User: A target phenylalanine stands out at this site, touched by binder side chains while its backbone pairs with a binder strand. It belongs to the Ras-associating domain of human Ras association domain-containing protein 1.

Target: RGTSVRRRTSFYLPKDAVKHLHVLSRTRAREVIEALLRKFLVVDDPRKFALFERAERHGQVYLRKLLDDEQPLRLRLLAGPSDKALSFVLKENDS

Starting 67-residue minibinder: EITFEEAIERLKKEGELSYSSVYLIDDDGEIKAKMRPYYDKELNEPMARIILQYIDEEEEEEEEEEQ

In silico complex, binder last:
Amino acid sequence: RGTSVRRRTSFYLPKDAVKHLHVLSRTRAREVIEALLRKFLVVDDPRKFALFERAERHGQVYLRKLLDDEQPLRLRLLAGPSDKALSFVLKENDS
Amino acid sequence: EITFEEAIERLKKEGELSYSSVYLIDDDGEIKAKMRPYYDKELNEPMARIILQYIDEEEEEEEEEEQ
Repeated sequence: RGTSVRRRTSFYLPKDAVKHLHVLSRTRAREVIEALLRKFLVVDDPRKFALFERAERHGQVYLRKLLDDEQPLRLRLLAGPSDKALSFVLKENDS
Repeated sequence: EITFEEAIERLKKEGELSYSSVYLIDDDGEIKAKMRPYYDKELNEPMARIILQYIDEEEEEEEEEEQ
């Protein structure tokens, strides 16, 4: 079994797939992380990943790591109607 | 700067809001998904669907496999 070279798994979707994930305003960030990883068929330890909020203000980008119990949809709604007000990033922690 | 109640009220009127980007980033690049908030009338609560869009380009450089 040759695992020595297939290390860094990538996010990817089957080419012809369109997937949906439904979240509630009370759904926690950790739950969203796990659900997204499942949809991408990522079998790595979910704790290696974090969800970040990304905001642009005055031409600058701010990135903040969400705590596990924060609620991403609630944060999005509080940020206002603009699609530029808040976005999210799922990526590995730097450890 | 709006209250959560104001956001809910707008969501009820419009049915859906413009989406927010959700970026999934790894060593090979990024995938862009869309979070689209809406108000679910059956559950009477705000929800969102995160829509995962495939990219026709896969990084088929994964020739890291056994050579």

How do they meet?

Reply: That phenylalanine is target F88. The binder's first strand pairs with target F88 and L90, its third strand pairs with target K19, L21 and V23, and its first helix rests near target L77. All structures and binding changes here are computed predictions, unconfirmed by measurement.

User: Is the binder replacement E1G likely to hurt the interaction?

Reply: No, predicted binding stays about the same. The terminal glutamate has no stable contact, and glycine only grazes target L78. The starting design remains the current lead.

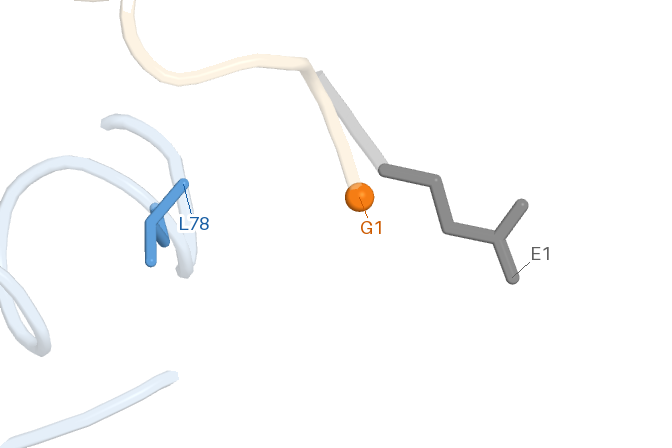
E1G near target L78, with the old side chain gray, the new one orange and target residues blue. Each close-up shows one of several predicted models, with close polar atoms joined by dashes; only those that persist from model to model count as bonds in the text.

User: Would you keep or drop the variant with L24I, I31Y, L52I and Y54N?

Reply: Keep it; predicted binding improves, making it the current lead. On the third strand, Y54 touches only target K15, whereas N54 also touches target L13 and P14 and hydrogen-bonds to the target backbone at L13, D16 and A17. Second-strand Y31 adds hydrogen bonds to the backbone of target F11 and L13. Binder I52 trades target L36 for L13, and binder I24 keeps the same partners. The added bonds plausibly help, but no replacement can be credited alone.

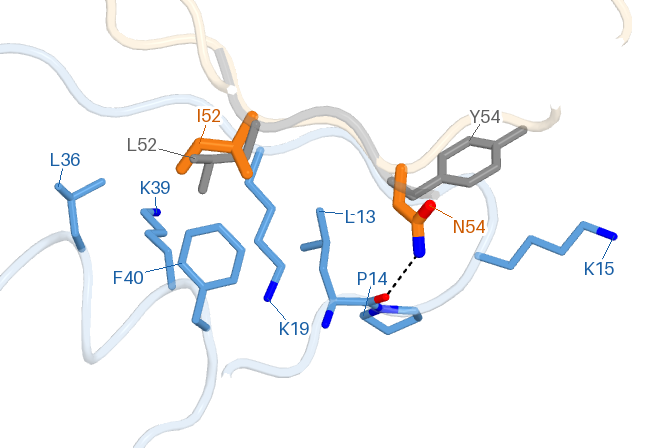
L52I and Y54N with target L13, P14, K15, L36 and F40.

User: Do L11E, Y23M, D26Y and A48H make the binder stickier?

Reply: No, it is predicted to be far less sticky. In the current lead, these positions lie by target L77, V89, F11 and L73, respectively, all nonpolar. The variant has no reliably modelled placement, so contacts cannot explain the loss.

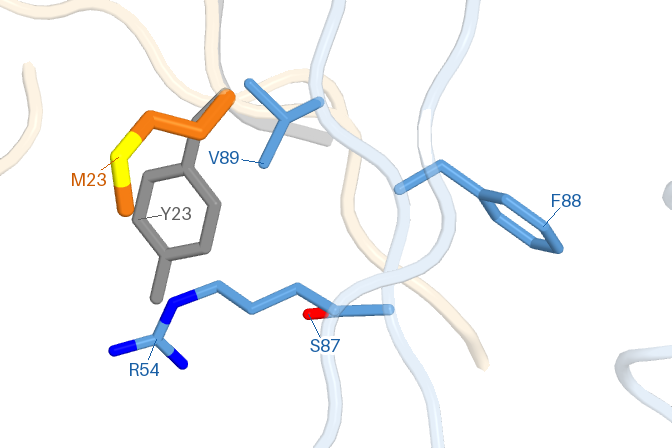
Y23M with target R54, F88 and V89.

User: Is D26T likely to hurt?

Reply: No, it is predicted to help, and it joins the current lead. First-strand D26 touches target S10 and F11 and bonds to the latter's backbone; threonine keeps only the packing against target F11. Its small, branched side chain may suit a strand beside an aromatic ring better than a charged one does.

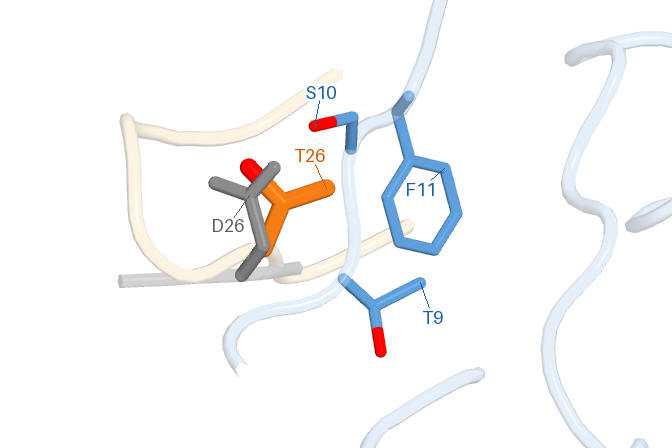
D26T with target T9, S10 and F11.

User: Would you keep S20A?

Reply: Drop it; predicted binding suffers. First-strand S20 hydrogen-bonds to target R76 and the backbone of target L86. Alanine merely touches that arginine, suggesting that the hydroxyl matters.

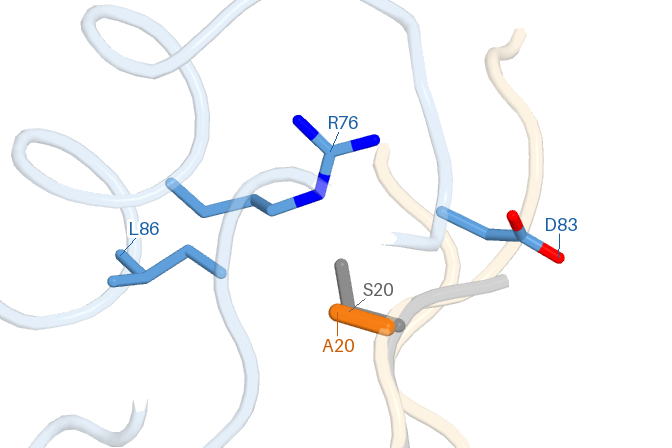
S20A with target R76, D83 and L86.

User: Does T26L make it stickier?

Reply: No, less sticky in the prediction. Leucine leaves target F11 for target F40 and V42, and binder I24 also loses target F11. The longer side chain may disturb the local fit.

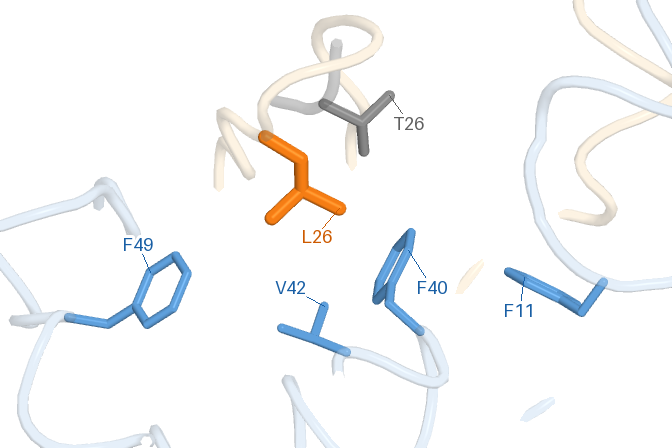
T26L with target F11, F40 and V42.

User: Is D27K likely to weaken the interaction?

Reply: Yes, that is the prediction. Binder loop residue D27 forms a salt bridge with target R8 and bonds to the backbone of target T9. Lysine pairs with target E92 instead, but also approaches target K48. A positive charge may be unwelcome among these basic neighbours.

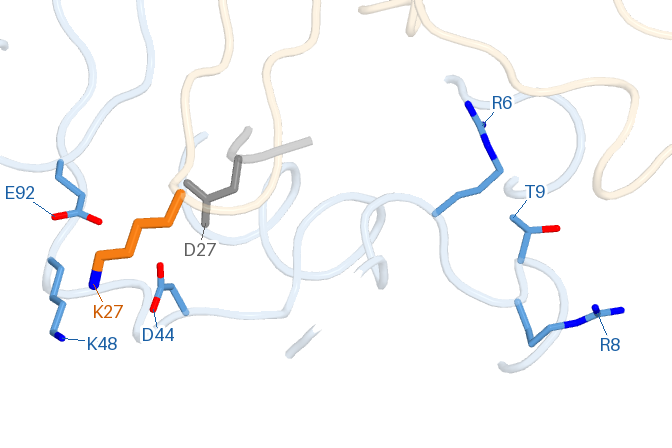
D27K with target R8, T9, K48 and E92.

User: Keep or drop S18P?

Reply: Keep it; modelled binding improves, and this becomes the current lead. The loop serine's backbone bond to target R76 gives way to proline resting against target D83. Proline restricts backbone motion, so it may steady the loop leading into the first strand.

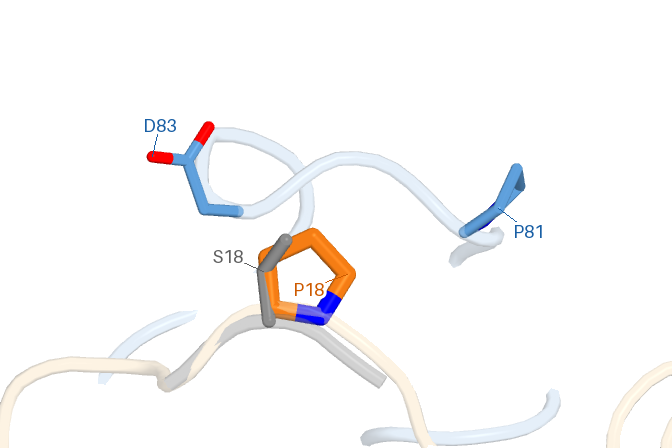
S18P with target P81 and D83.

User: Does S21R make it stickier?

Reply: No, it is expected to be less sticky. Both residues pair with target F88 through the backbone. Binder S20 loses its bond to target L86 and binder D28 its salt bridge to target R8, so the cost may be indirect.

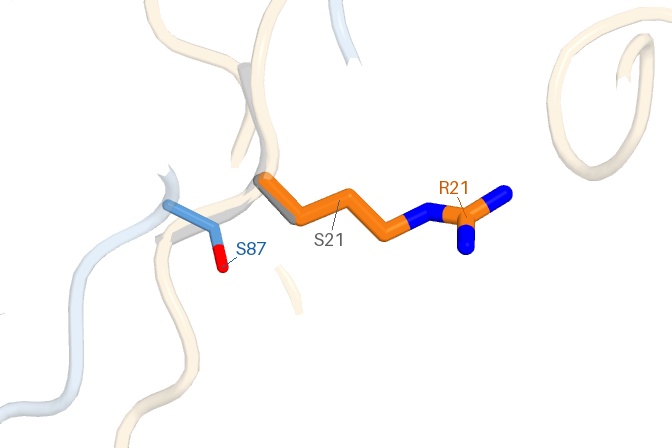
S21R beside target S87.

User: Are S21R, V22F, I25E and Q53R together likely to hurt?

Reply: Yes, predicted binding falls sharply. On the first strand, F22 reaches beyond target F88 to L36 and L51, while binder E25 puts a charge by target V89 and K91. Both arginines retain their positions' contacts. Crowding is possible, but the variant also carries S21R, already unfavorable alone.

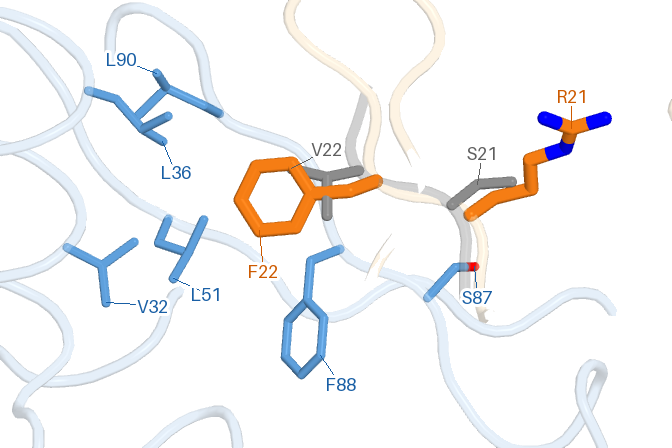
V22F and S21R with target L36, L51, S87 and F88.

User: Would you keep V22Y?

Reply: Drop it; computed binding suffers greatly. Valine touches target F88, and tyrosine adds target L51, but binder helix residues F4 and L11 lose target L77. An aromatic ring here may be too bulky to let the rest of the binder settle.

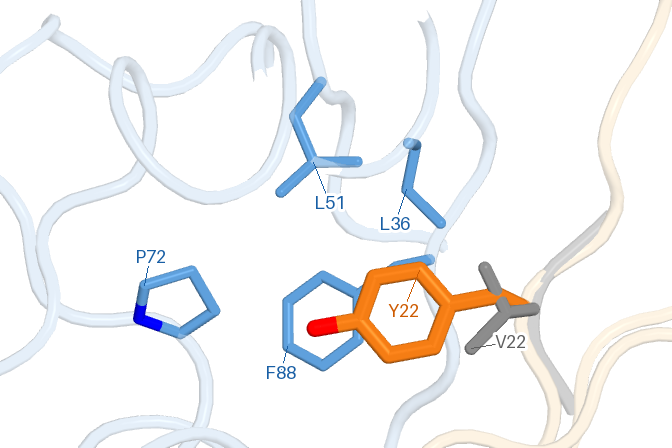
V22Y with target L51 and F88.

User: Does Y23M alone make it stickier?

Reply: No, the prediction is less sticky. Methionine preserves the first strand's backbone pairing and its contact with target V89, but loses target R54. Tyrosine's flat ring probably offers that arginine a better surface.

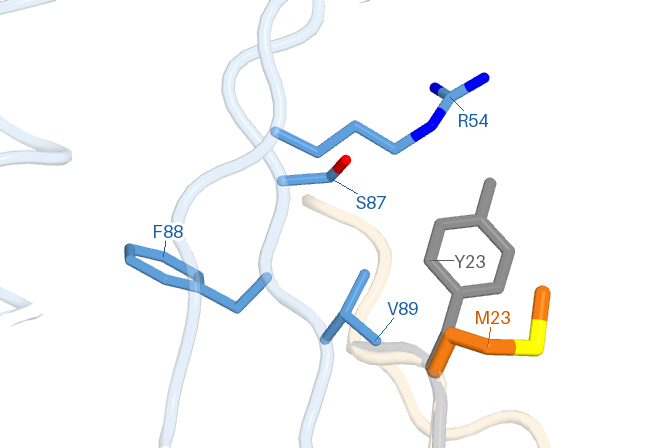
Y23M with target R54, F88 and V89.

User: Is S20P likely to hurt?

Reply: Yes, the predicted loss is large. Proline touches target R76 but makes neither of serine's hydrogen bonds, and binder F4 loses target L77 and L78. Lacking a backbone amide hydrogen as well as a hydroxyl, proline may also distort the strand.

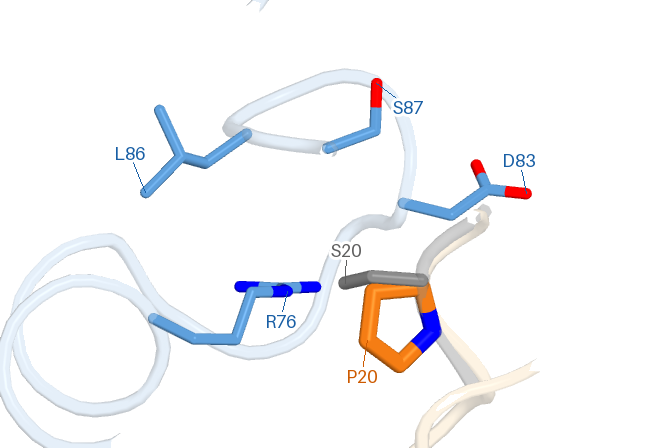
S20P with target R76, D83 and L86.

User: Keep or drop P46T?

Reply: Drop it; predicted binding weakens. Like proline, threonine touches target S25 from the third strand, and it even adds a backbone bond there. However, binder L11 loses target L77 and binder S20 its bond to target L86. Proline's rigidity may be worth more than the extra bond.

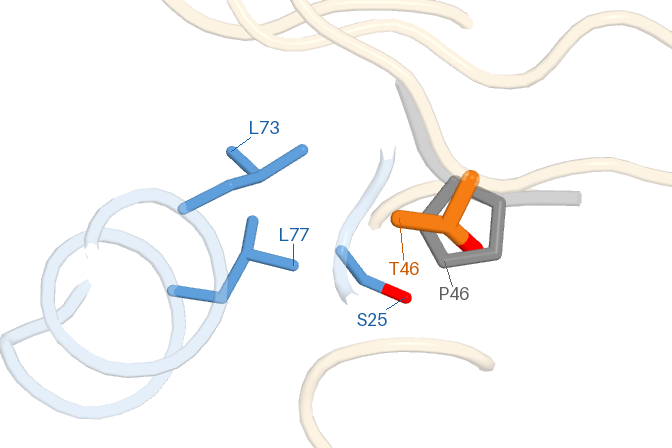
P46T with target S25, L73 and L77.

User: Do T26S, D27K, D28E and Q53R make it stickier?

Reply: No, it is modelled as less sticky. Binder S26 and R53 retain target F11 and V18, respectively, but K27 loses target R8 and T9, and E28 exchanges a salt bridge with target R8 for a hydrogen bond to target S10. That fits the D27K result, though the other replacements may contribute.

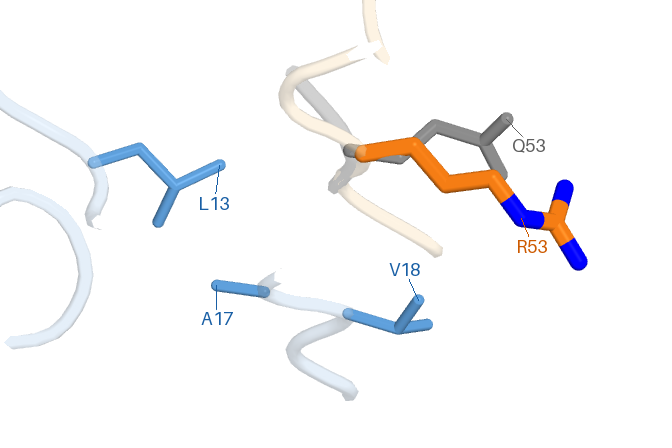
Q53R with target L13, A17 and V18.

User: Is D27E likely to hurt?

Reply: No, predicted binding is about level, so the current lead stands. Glutamate stays near target E92 and loses aspartate's contacts with target R8 and T9. Set beside D27K, this suggests that charge matters more than those exact contacts, though a new salt bridge from binder E59 to target K15 may compensate.

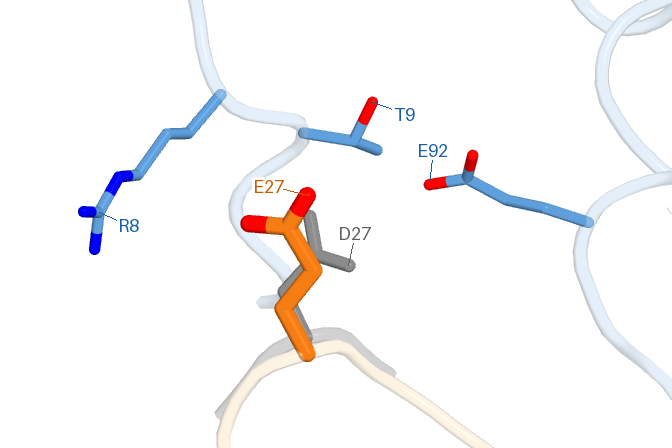
D27E with target R8, T9 and E92.

User: Would you keep the variant with F4D, I24M, Y31L and P46I?

Reply: Drop it; predicted binding is far worse. Binder F4 lies against target R74, L77 and L78, whereas aspartate only forms a salt bridge with the arginine. Binder M24 and L31 retain their nonpolar partners, and I46 bonds to the backbone of target S25. Losing the helix's phenylalanine is a plausible cause, but it is not isolated.

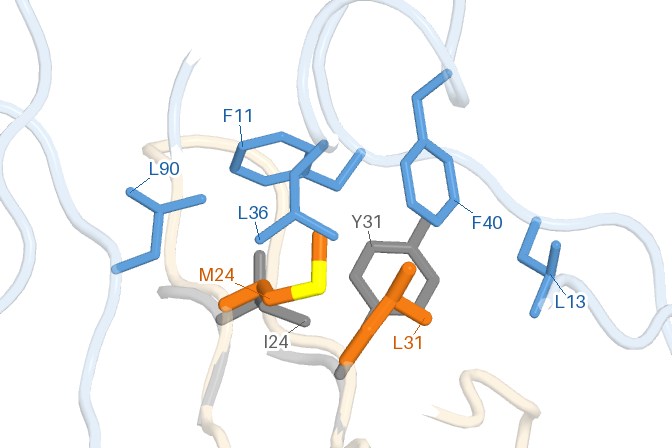
I24M and Y31L with target F11, L13, L36, F40 and L90.

User: Does S21V make it stickier?

Reply: No, about equally sticky by prediction, so the current lead keeps serine. Valine preserves the backbone bond with target F88, suggesting that either compact side chain will serve.

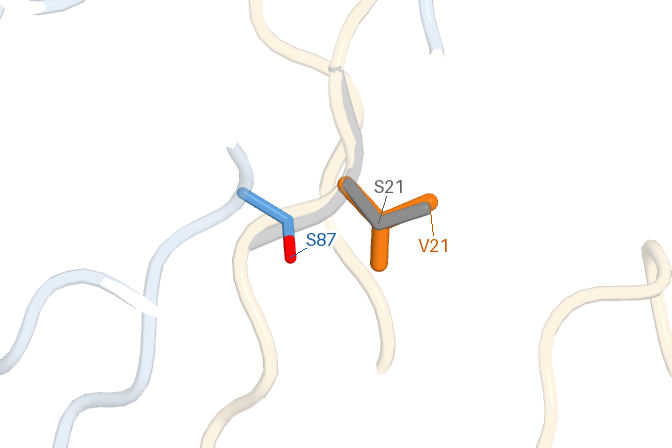
S21V beside target S87.

User: Are F4H, I50S, Q53W and N54K likely to hurt?

Reply: Yes, severely, according to the prediction. Binder H4 keeps target R74 but loses both leucines, S50 keeps only its backbone bond to target L21, and W53 leaves target V18. Binder K54 just brushes target L13, giving up asparagine's hydrogen bonds. With several patches eroded together, the blame cannot be assigned.

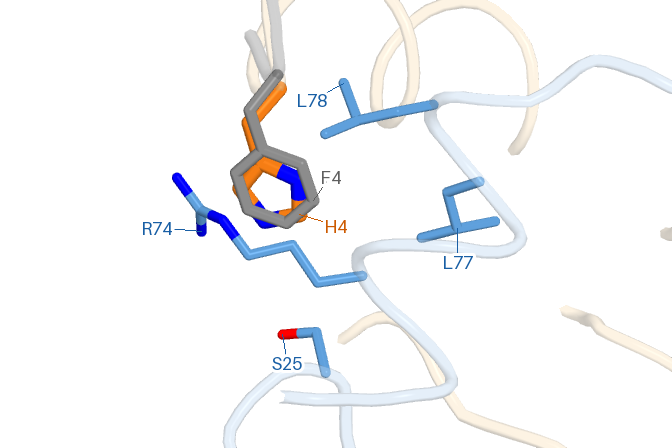
F4H with target R74, L77 and L78.

User: Which design comes out best?

Reply: The one carrying S18P, L24I, D26T, I31Y, L52I and Y54N. It is predicted to bind far better than the start, with a confidently modelled interface.

Final sequence: EITFEEAIERLKKEGELPYSSVYIITDDGEYKAKMRPYYDKELNEPMARIIIQNIDEEEEEEEEEEQ

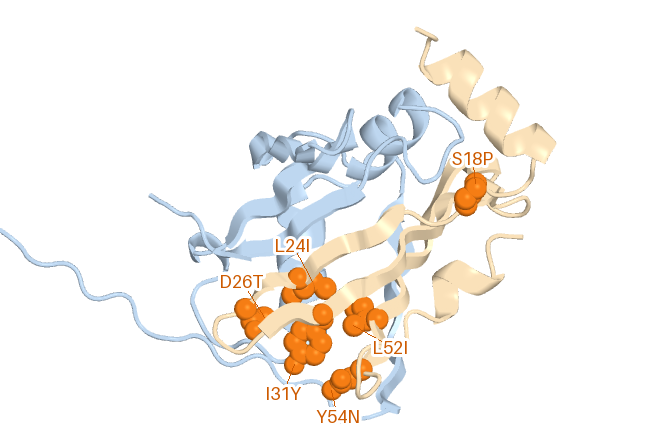
The final complex, with the target pale blue, the binder pale orange and side chains that differ from the start as orange spheres.

User: What does this target want from a binder?

Reply: The predictions favor backbone pairing along two target strands, through binder positions 21, 23 and 25 on one side and 48, 50, 52 and 54 on the other. Single replacements support proline at binder positions 18 and 46, a hydrogen-bonding serine at 20, compact residues at 21 and 22, tyrosine at 23, threonine at 26 and an acidic residue at 27.

With less certainty, because they change only in groups, the predictions favor binder F4 against target L77 and L78, binder I24, Y31 and I52 around target F40, and binder N54 bonding to the target backbone.

They argue against aromatic bulk at binder position 22, proline or alanine at 20, leucine at 26 and positive charge at 21 or 27. They also caution against gaining a local contact at the cost of existing ones elsewhere.